# Side-chain swaps in a minibinder against a DUF7660 protein

The surface that this binder covered on its target, a bacterial DUF7660 domain-containing protein, combined a patch of aromatic side chains on helices with loops rich in acidic residues. The 85-residue minibinder met it with its first and third helices and a long loop.

Target sequence: MPHDLHQLLKEVADEASFLRFVQALSEDFEEDRAEAARRPPAPHEPSPLGWENGTIGAFLERGASWGEDTQDQDRSPNPWHRCASILFAGKFYE

Starting binder: MEELRARLRELVDEVEEYSRRMSEYQFYFFQDPDAIEDEEQLRILIRGYREILAQYQAPGVDPEGFKAAKRRLREEIFALKRAKA

Here is the predicted structure of the unmutated complex.
């Protein structure tokens, strides 16, 4: 069943909600890979659930890049929410 | 300034609704319109979000058009930050 990652991200405020988000993000990746295996996307088509960064290295690097690019936008964020946002962006930030 | 922030907030909310429903085309470029003090930044964001919203609202989202709209917004914001550094 697909997760509402945007809603779960909004709810991140502490360790418990952060862990729920991270678990949901992990499940989102596994579903994306499973669907792509069943029905491979064409070269110009997005992955089934929108994962653009499918290696650990790319995921981490693009999340970090998003964090740097948005650093001046939220100077006093909840650190759990900020970290979750960085991980979320790792999925698709180009 | 208040009018620009209100306009951006409506666009952010609308884009997020599409992003929730169309997981293949997710977009998240964290924006709190109330925290933005730079009018030029607000205007760039409004323009960029309108382009992204238009991609979502077109009959069948074009993957290349969607990616181009996202890239254009990022490049404009990046250029603004460089010019003000």
């Amino acid at each position: 069943m697909p997760h509402d990652l945007h809603q779960l991200l909004k709810e991140v405020a502490d360790e418990a909600s952060f862990l729920r988000f991270v678990q949901a993000l992990s499940e989102d990746f596994e579903e994306d890979r499973a669907e792509a295996a069943r029905r491979p996307p064409a070269p110009h088509e997005p992955s089934p659930l929108g994962w653009e960064n499918g290696t650990i290295g790319a995921f981490l690097e693009r999340g970090a890049s998003w964090g740097e690019d948005t650093q001046d936008q939220d100077r006093s964020p909840n650190p759990w929410h900020r970290c979750a946002s960085i991980l979320f962006a790792g999925k698709f930030y180009e | 300034m208040e009018e620009l922030r209100a306009r951006l907030r409506e666009l952010v909310d609308e884009v997020e609704e599409y992003s929730r429903r169309m997981s293949e085309y997710q977009f998240y470029f964290f924006q709190d319109p109330d925290a933005i003090e730079d009018e030029e930044q607000l205007r760039i964001l409004i323009r960029g979000y309108r382009e992204i919203l238009a991609q979502y609202q077109a009959p069948g989202v074009d993957p290349e058009g969607f990616k181009a709209a996202k890239r254009r917004l990022r490049e404009e914001i990046f250029a603004l930050k460089r010019a003000k550094a």

All structures and binding effects described here came from computation, not from measurement. Each mutant was made from the best design so far and compared with it.

## R to I at position 74

With R swapped to I at position 74, predicted affinity stayed about the same. On the binder's third helix, arginine had hydrogen-bonded to the backbone of target E94 but sat near the like-charged target R62. Isoleucine shed both the bond and the repulsion, which may have offset each other, and still lay against target Y93. The swap was not kept.

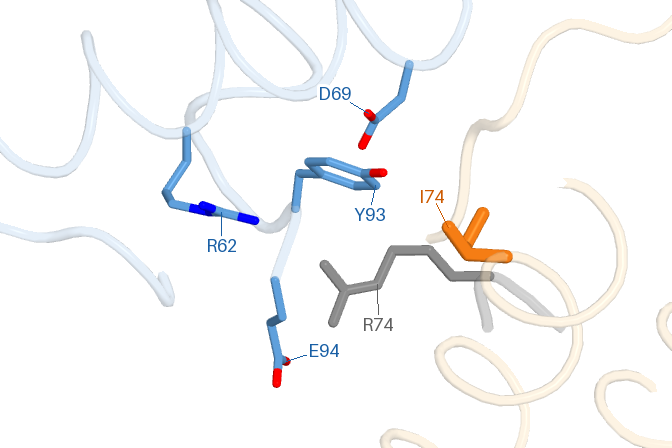
R to I at position 74, with the old side chain gray, the new one orange, and target R62, D69, Y93 and E94 blue. These views use one predicted model apiece and draw its polar contacts as dashes; the description keeps to bonds found in a majority of the models.

## R to W at position 74

I'd call R to W at position 74 neutral for predicted binding. Tryptophan spread over target W66, T70 and Y93, but the bond to target E94 went, and binder F30 lost contact with target W66 and Q73. Gains apparently balanced losses, and R74 stayed.

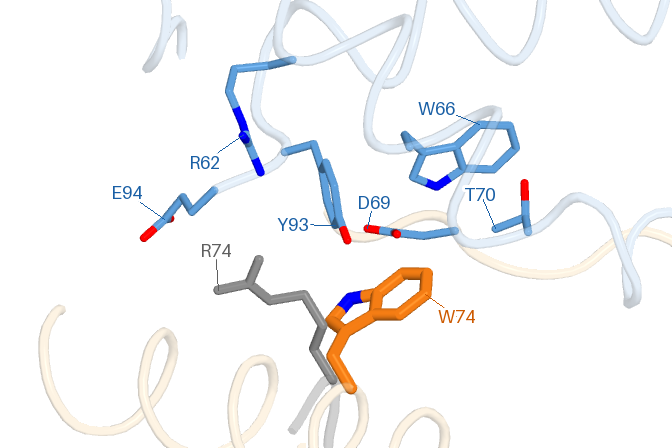
R to W at position 74, beside target R62, W66, D69, T70, Y93 and E94.

## F to V at position 30

F to V at position 30 greatly strengthened modelled binding. This loop phenylalanine had rested on target W66, Q73 and D74, whereas valine only grazed Q73. However, new hydrogen bonds joined binder S23 to the backbone of target P48 and G50, and the backbone of binder F29 to target Q73. Removing bulk probably let the loop settle better. V30 was carried forward.

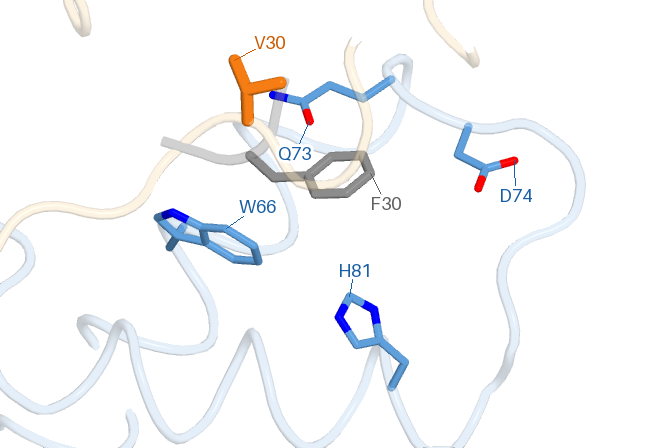
F to V at position 30, beside target W66, Q73, D74 and H81.

## Y to I at position 28

The computed effect of Y to I at position 28 was that binding got neither stronger nor weaker. Tyrosine had nestled among target L9, W66, S85, F88 and F92, hydrogen-bonding to S85. Isoleucine lost that bond but touched target H6, F88 and F92 and retained the backbone bond to W66, which seemingly sufficed. Y28 stayed.

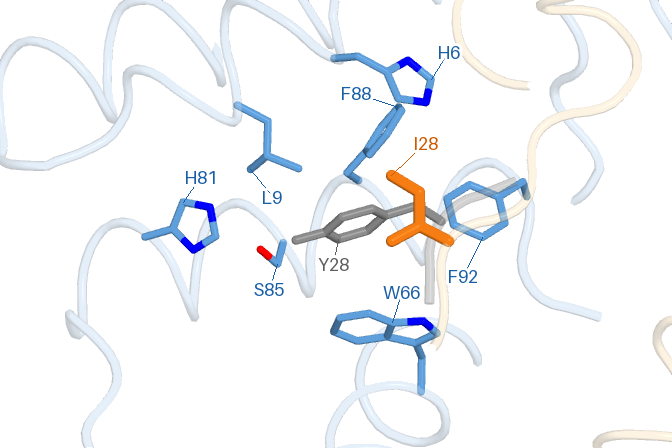
Y to I at position 28, among target H6, L9, W66, S85, F88 and F92.

## P to Y at position 63

The thing to know about P to Y at position 63 is that it strengthened the predicted interaction. Proline, on the third helix, had hardly reached target H44 and P46. Tyrosine lay against target H44, E45, P46 and E52 and hydrogen-bonded to E52, so a broad ring with a polar tip seemed to suit this acidic loop. Y63 joined V30 in the best design so far.

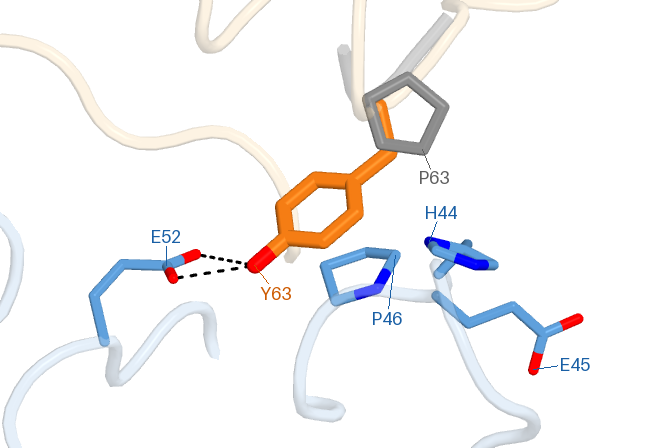
P to Y at position 63, beside target H44, E45, P46 and E52.

## D to E at position 34 and Q to Y at position 41

With D to E at position 34 and Q to Y at position 41, expected affinity stayed put. Binder E34 reached target R75, and Y41 hydrogen-bonded to target Q73 and the D69 backbone. Binder F29 and K81 lost their packing against D69, perhaps cancelling the gain. Neither swap was kept.

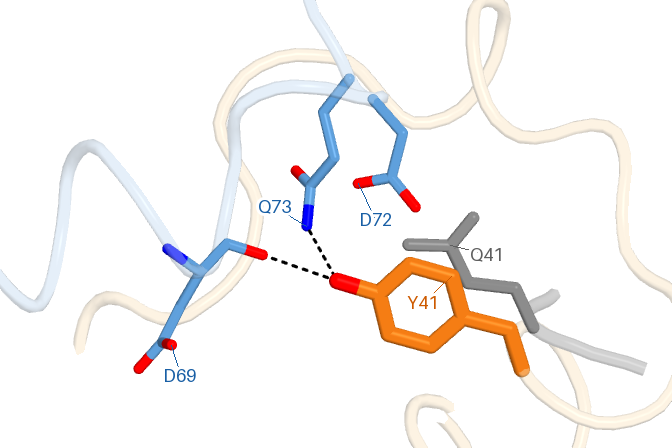
Q to Y at position 41, near target D69, D72 and Q73.

## Q to F at position 31

I'd call Q to F at position 31 neutral for modelled binding. The loop glutamine had hydrogen-bonded to target R82 and S85. Phenylalanine traded those bonds for packing against target Q73 and D74, apparently an even exchange, and Q31 stayed.

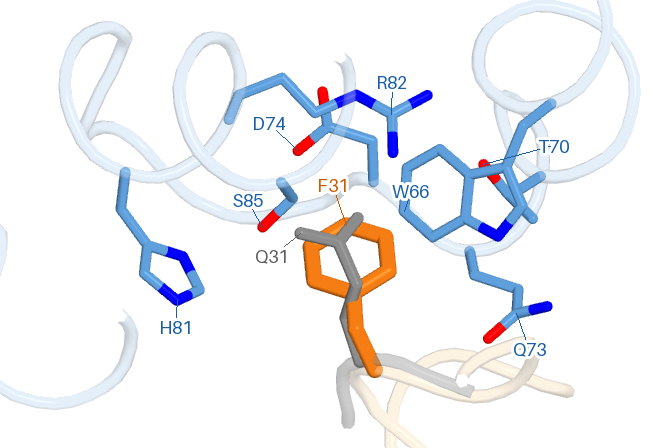
Q to F at position 31, among target W66, Q73, D74, R82 and S85.

## E to L at position 24 and Y to Q at position 63

Together, E to L at position 24 and Y to Q at position 63 weakened predicted binding. Leucine touched target P46 and P48 as glutamate had, while glutamine merely brushed target H44 and lacked the bond to E52. That suggested position 63 as the cause, without isolating it. Both swaps were dropped.

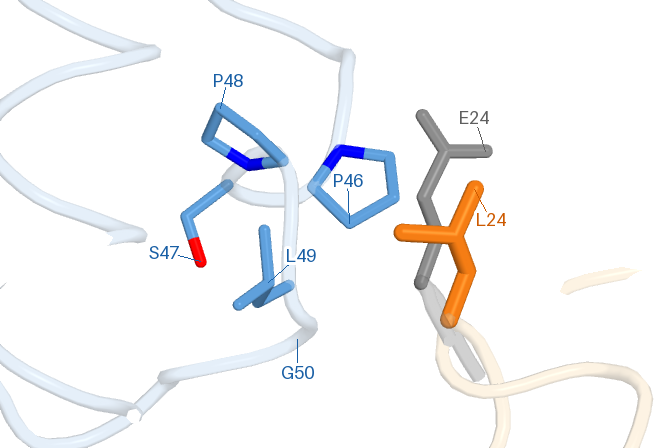
E to L at position 24, beside the target loop from P46 to G50.

## Q to F at position 26

The computed effect of Q to F at position 26 was much weaker binding. Glutamine had leaned on target F92, and phenylalanine added target H6 and F88. But binder S19 lost its hold on H6, and binder Y28 its packing on target S85. The ring may have crowded its neighbours, and it was rejected.

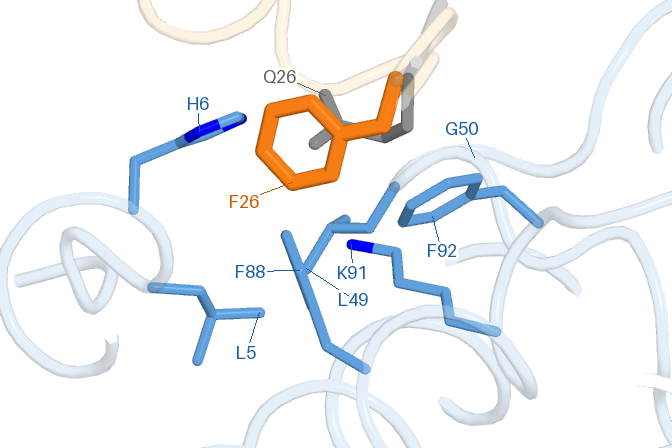
Q to F at position 26, among target H6, F88, K91 and F92.

## Q to L at position 26 and Y to M at position 63

The thing to know about Q to L at position 26 with Y to M at position 63 is that the pair sharply weakened the modelled interaction. The binder sat differently, and neither new side chain held a lasting contact to replace those with target F92 and the loop around P46. Neither swap could be blamed alone, and both were discarded.

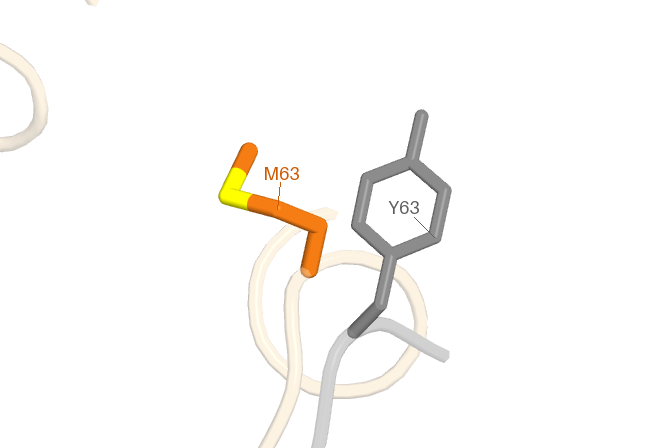
Y to M at position 63, with the old binder overlaid on the new pose and no target residue near enough to draw.

## E to D at position 24 and F to I at position 29

With E to D at position 24 and F to I at position 29, predicted affinity fell steeply. Binder E24 had touched target P46 and P48, and F29 had covered target D69, T70 and Y93. The mutant could not be placed reliably on the target, so no new contacts could explain the loss. It was set aside.

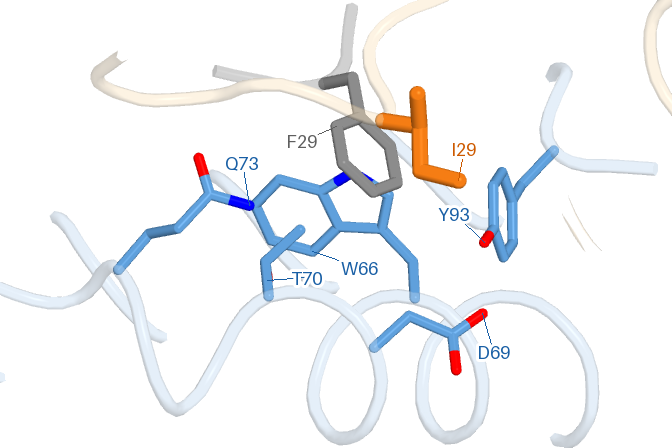
F to I at position 29, with target W66, D69, T70, Q73 and Y93.

## V to Q at position 30 and Y to L at position 63

I'd call V to Q at position 30 with Y to L at position 63 a heavy loser for predicted binding. Glutamine, like valine, only skimmed target Q73, though nearby binder Q31 lost its bond to target S85. Leucine retained target E45 and P46 but missed H44 and E52. Either swap could have contributed, and neither was kept.

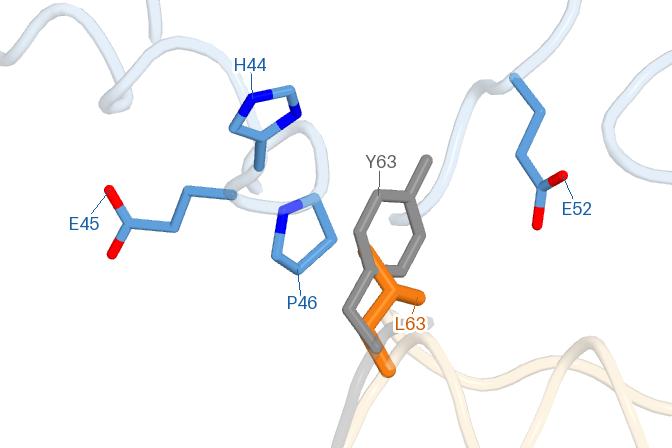
Y to L at position 63, beside target H44, E45, P46 and E52.

## E to R at position 16 and Y to M at position 63

E to R at position 16 with Y to M at position 63 greatly weakened computed binding. On the first helix, arginine replaced a salt bridge to target K10 with a meeting of positive charges. Methionine kept only target P46 among tyrosine's partners. Both plausibly hurt, and both were dropped.

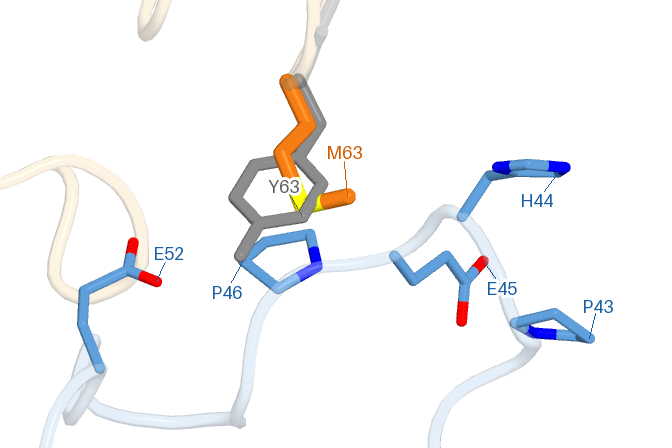
Y to M at position 63, near target P43, H44, E45, P46 and E52.

## F to N at position 29

The expected effect of F to N at position 29 was far weaker binding. Asparagine made backbone hydrogen bonds to target W66 and Q73 but gave up the ring's packing on target D69, T70 and Y93. A small polar side chain apparently could not replace that broad surface, so F29 stayed.

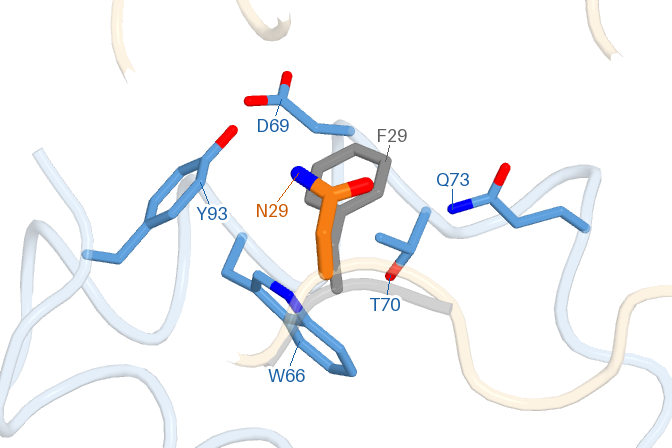
F to N at position 29, among target W66, D69, T70, Q73 and Y93.

## Y to R at position 63

The thing to know about Y to R at position 63 is that it weakened the predicted interaction. Arginine formed a salt bridge with target E52 and still touched E45 and P46, but no longer packed against H44 or E52. Even on this acidic loop, fit seemed to matter more than opposite charge. Y63 stayed.

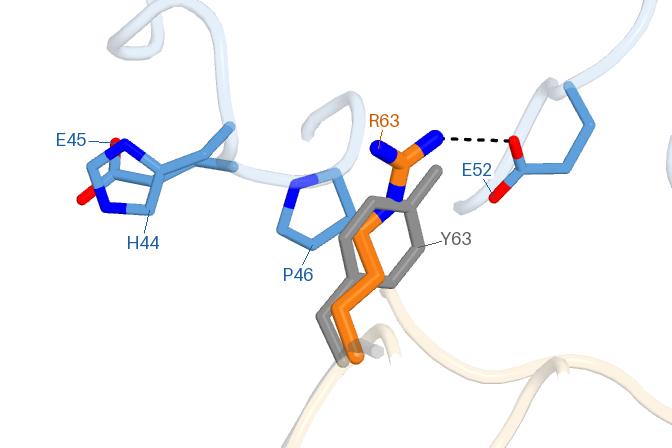
Y to R at position 63, beside target H44, E45, P46 and E52.

## S to P at position 23 and F to R at position 78

With S to P at position 23 and F to R at position 78, predicted affinity increased. Proline lost serine's bond to target P48 but kept its contacts with target L49 and G50, and may have stiffened the binder's loop. On the third helix, F78 had made no lasting contact, whereas arginine formed a salt bridge with target D69 and a hydrogen bond to target S65, despite the nearby positive charge of target R62. The credit could not be divided, and both swaps were carried forward.

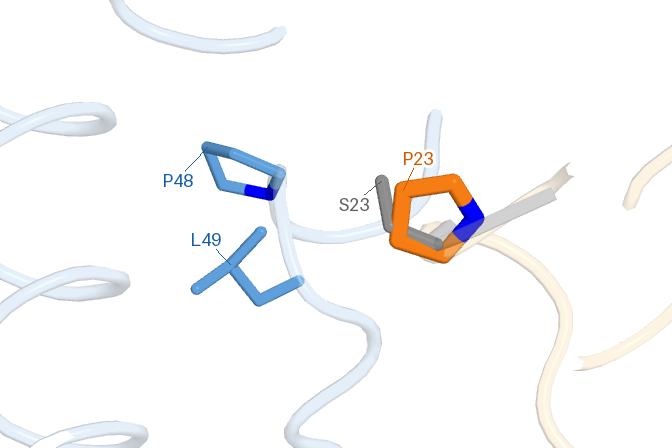
S to P at position 23, beside target P48 and L49.

## E to R at position 24

I'd call E to R at position 24 neutral for computed binding. Arginine lay against target P46 and P48, as glutamate had, and added a hydrogen bond to the P46 backbone. Charge seemed to matter little beside these prolines, and E24 stayed.

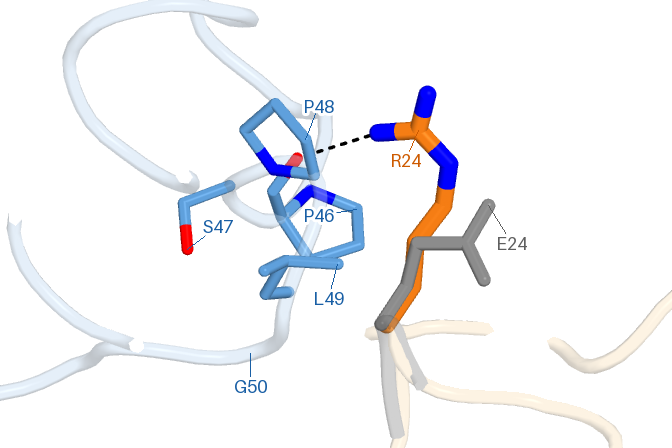
E to R at position 24, beside the target loop from P46 to G50.

## Y to P at position 28

Y to P at position 28 severely weakened modelled binding. Proline retained the backbone bond to target W66, but its packing shrank to target F92, and binder P23 lost its bond to target G50. The small, rigid residue probably underfilled the site and distorted the loop. It was rejected.

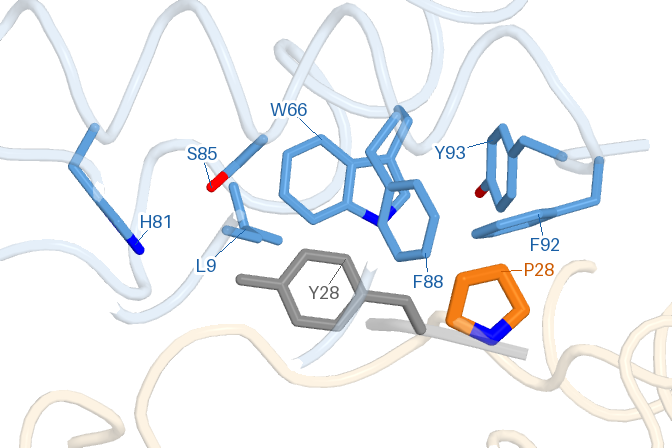
Y to P at position 28, among target L9, W66, S85, F88 and F92.

## Y to V at position 28 and Y to M at position 63

The predicted effect of Y to V at position 28 with Y to M at position 63 was weaker binding. Valine still touched target F88 and F92 but lost L9 and S85, while methionine covered target H44, E45 and P46 without engaging E52. Since isoleucine had been tolerated at 28, position 63 was a suspect, though valine's smaller size could also have mattered. Neither swap was kept.

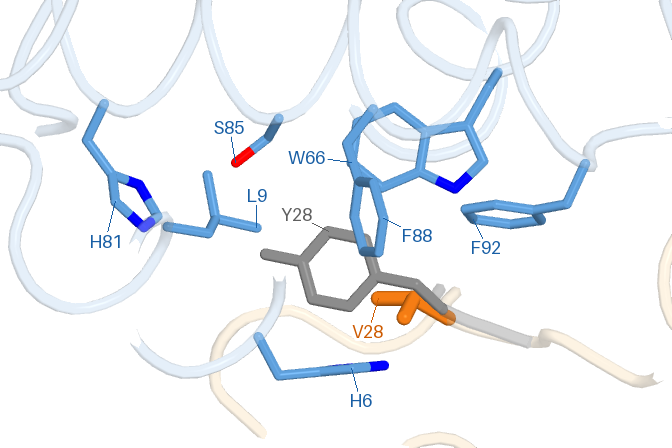
Y to V at position 28, among target L9, W66, S85, F88 and F92.

## The best design overall

The best design combined S to P at position 23, F to V at position 30, P to Y at position 63 and F to R at position 78. It was predicted to bind far better than the start, with a confidently modelled interface.

Final binder: MEELRARLRELVDEVEEYSRRMPEYQFYFVQDPDAIEDEEQLRILIRGYREILAQYQAPGVDYEGFKAAKRRLREEIRALKRAKA

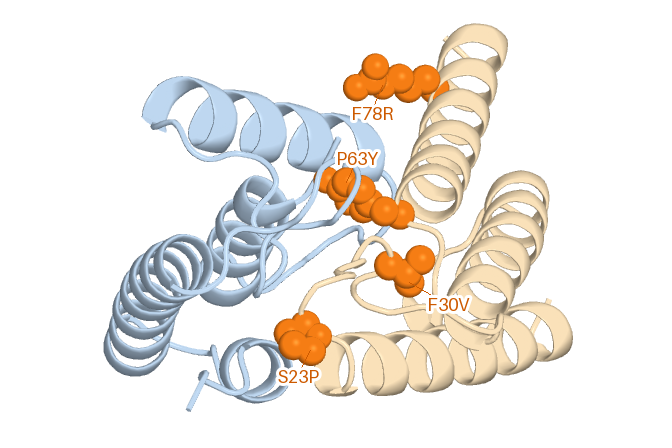
The whole final complex, with the target pale blue, the binder pale orange, and side chains that differ from the start as orange spheres.

## What this target wants from a binder

The predictions favored a binder loop fitted closely to the target's aromatic patch. Binder position 28 needed a sizeable hydrophobic side chain against target F88 and F92, with tyrosine or isoleucine serving, and position 29 did best with phenylalanine over target D69, T70 and Y93. Their neighbours called for restraint: valine at 30 and glutamine at 26 each far outperformed phenylalanine, although the ring itself touched more of the target. Positions 24, 31 and 74 were more forgiving.

On the helices, the predictions favored tyrosine at binder position 63, covering target H44 to P46 and bonding to target E52. They also favored arginine at 78 facing target D69, together with proline at loop position 23, and were consistent with keeping an acid at 16 opposite target K10.

The swaps to avoid, by these predictions, were phenylalanine at 26 or 30, proline at 28, a small polar residue at 29, and trading the tyrosine at 63 away, even for a salt bridge.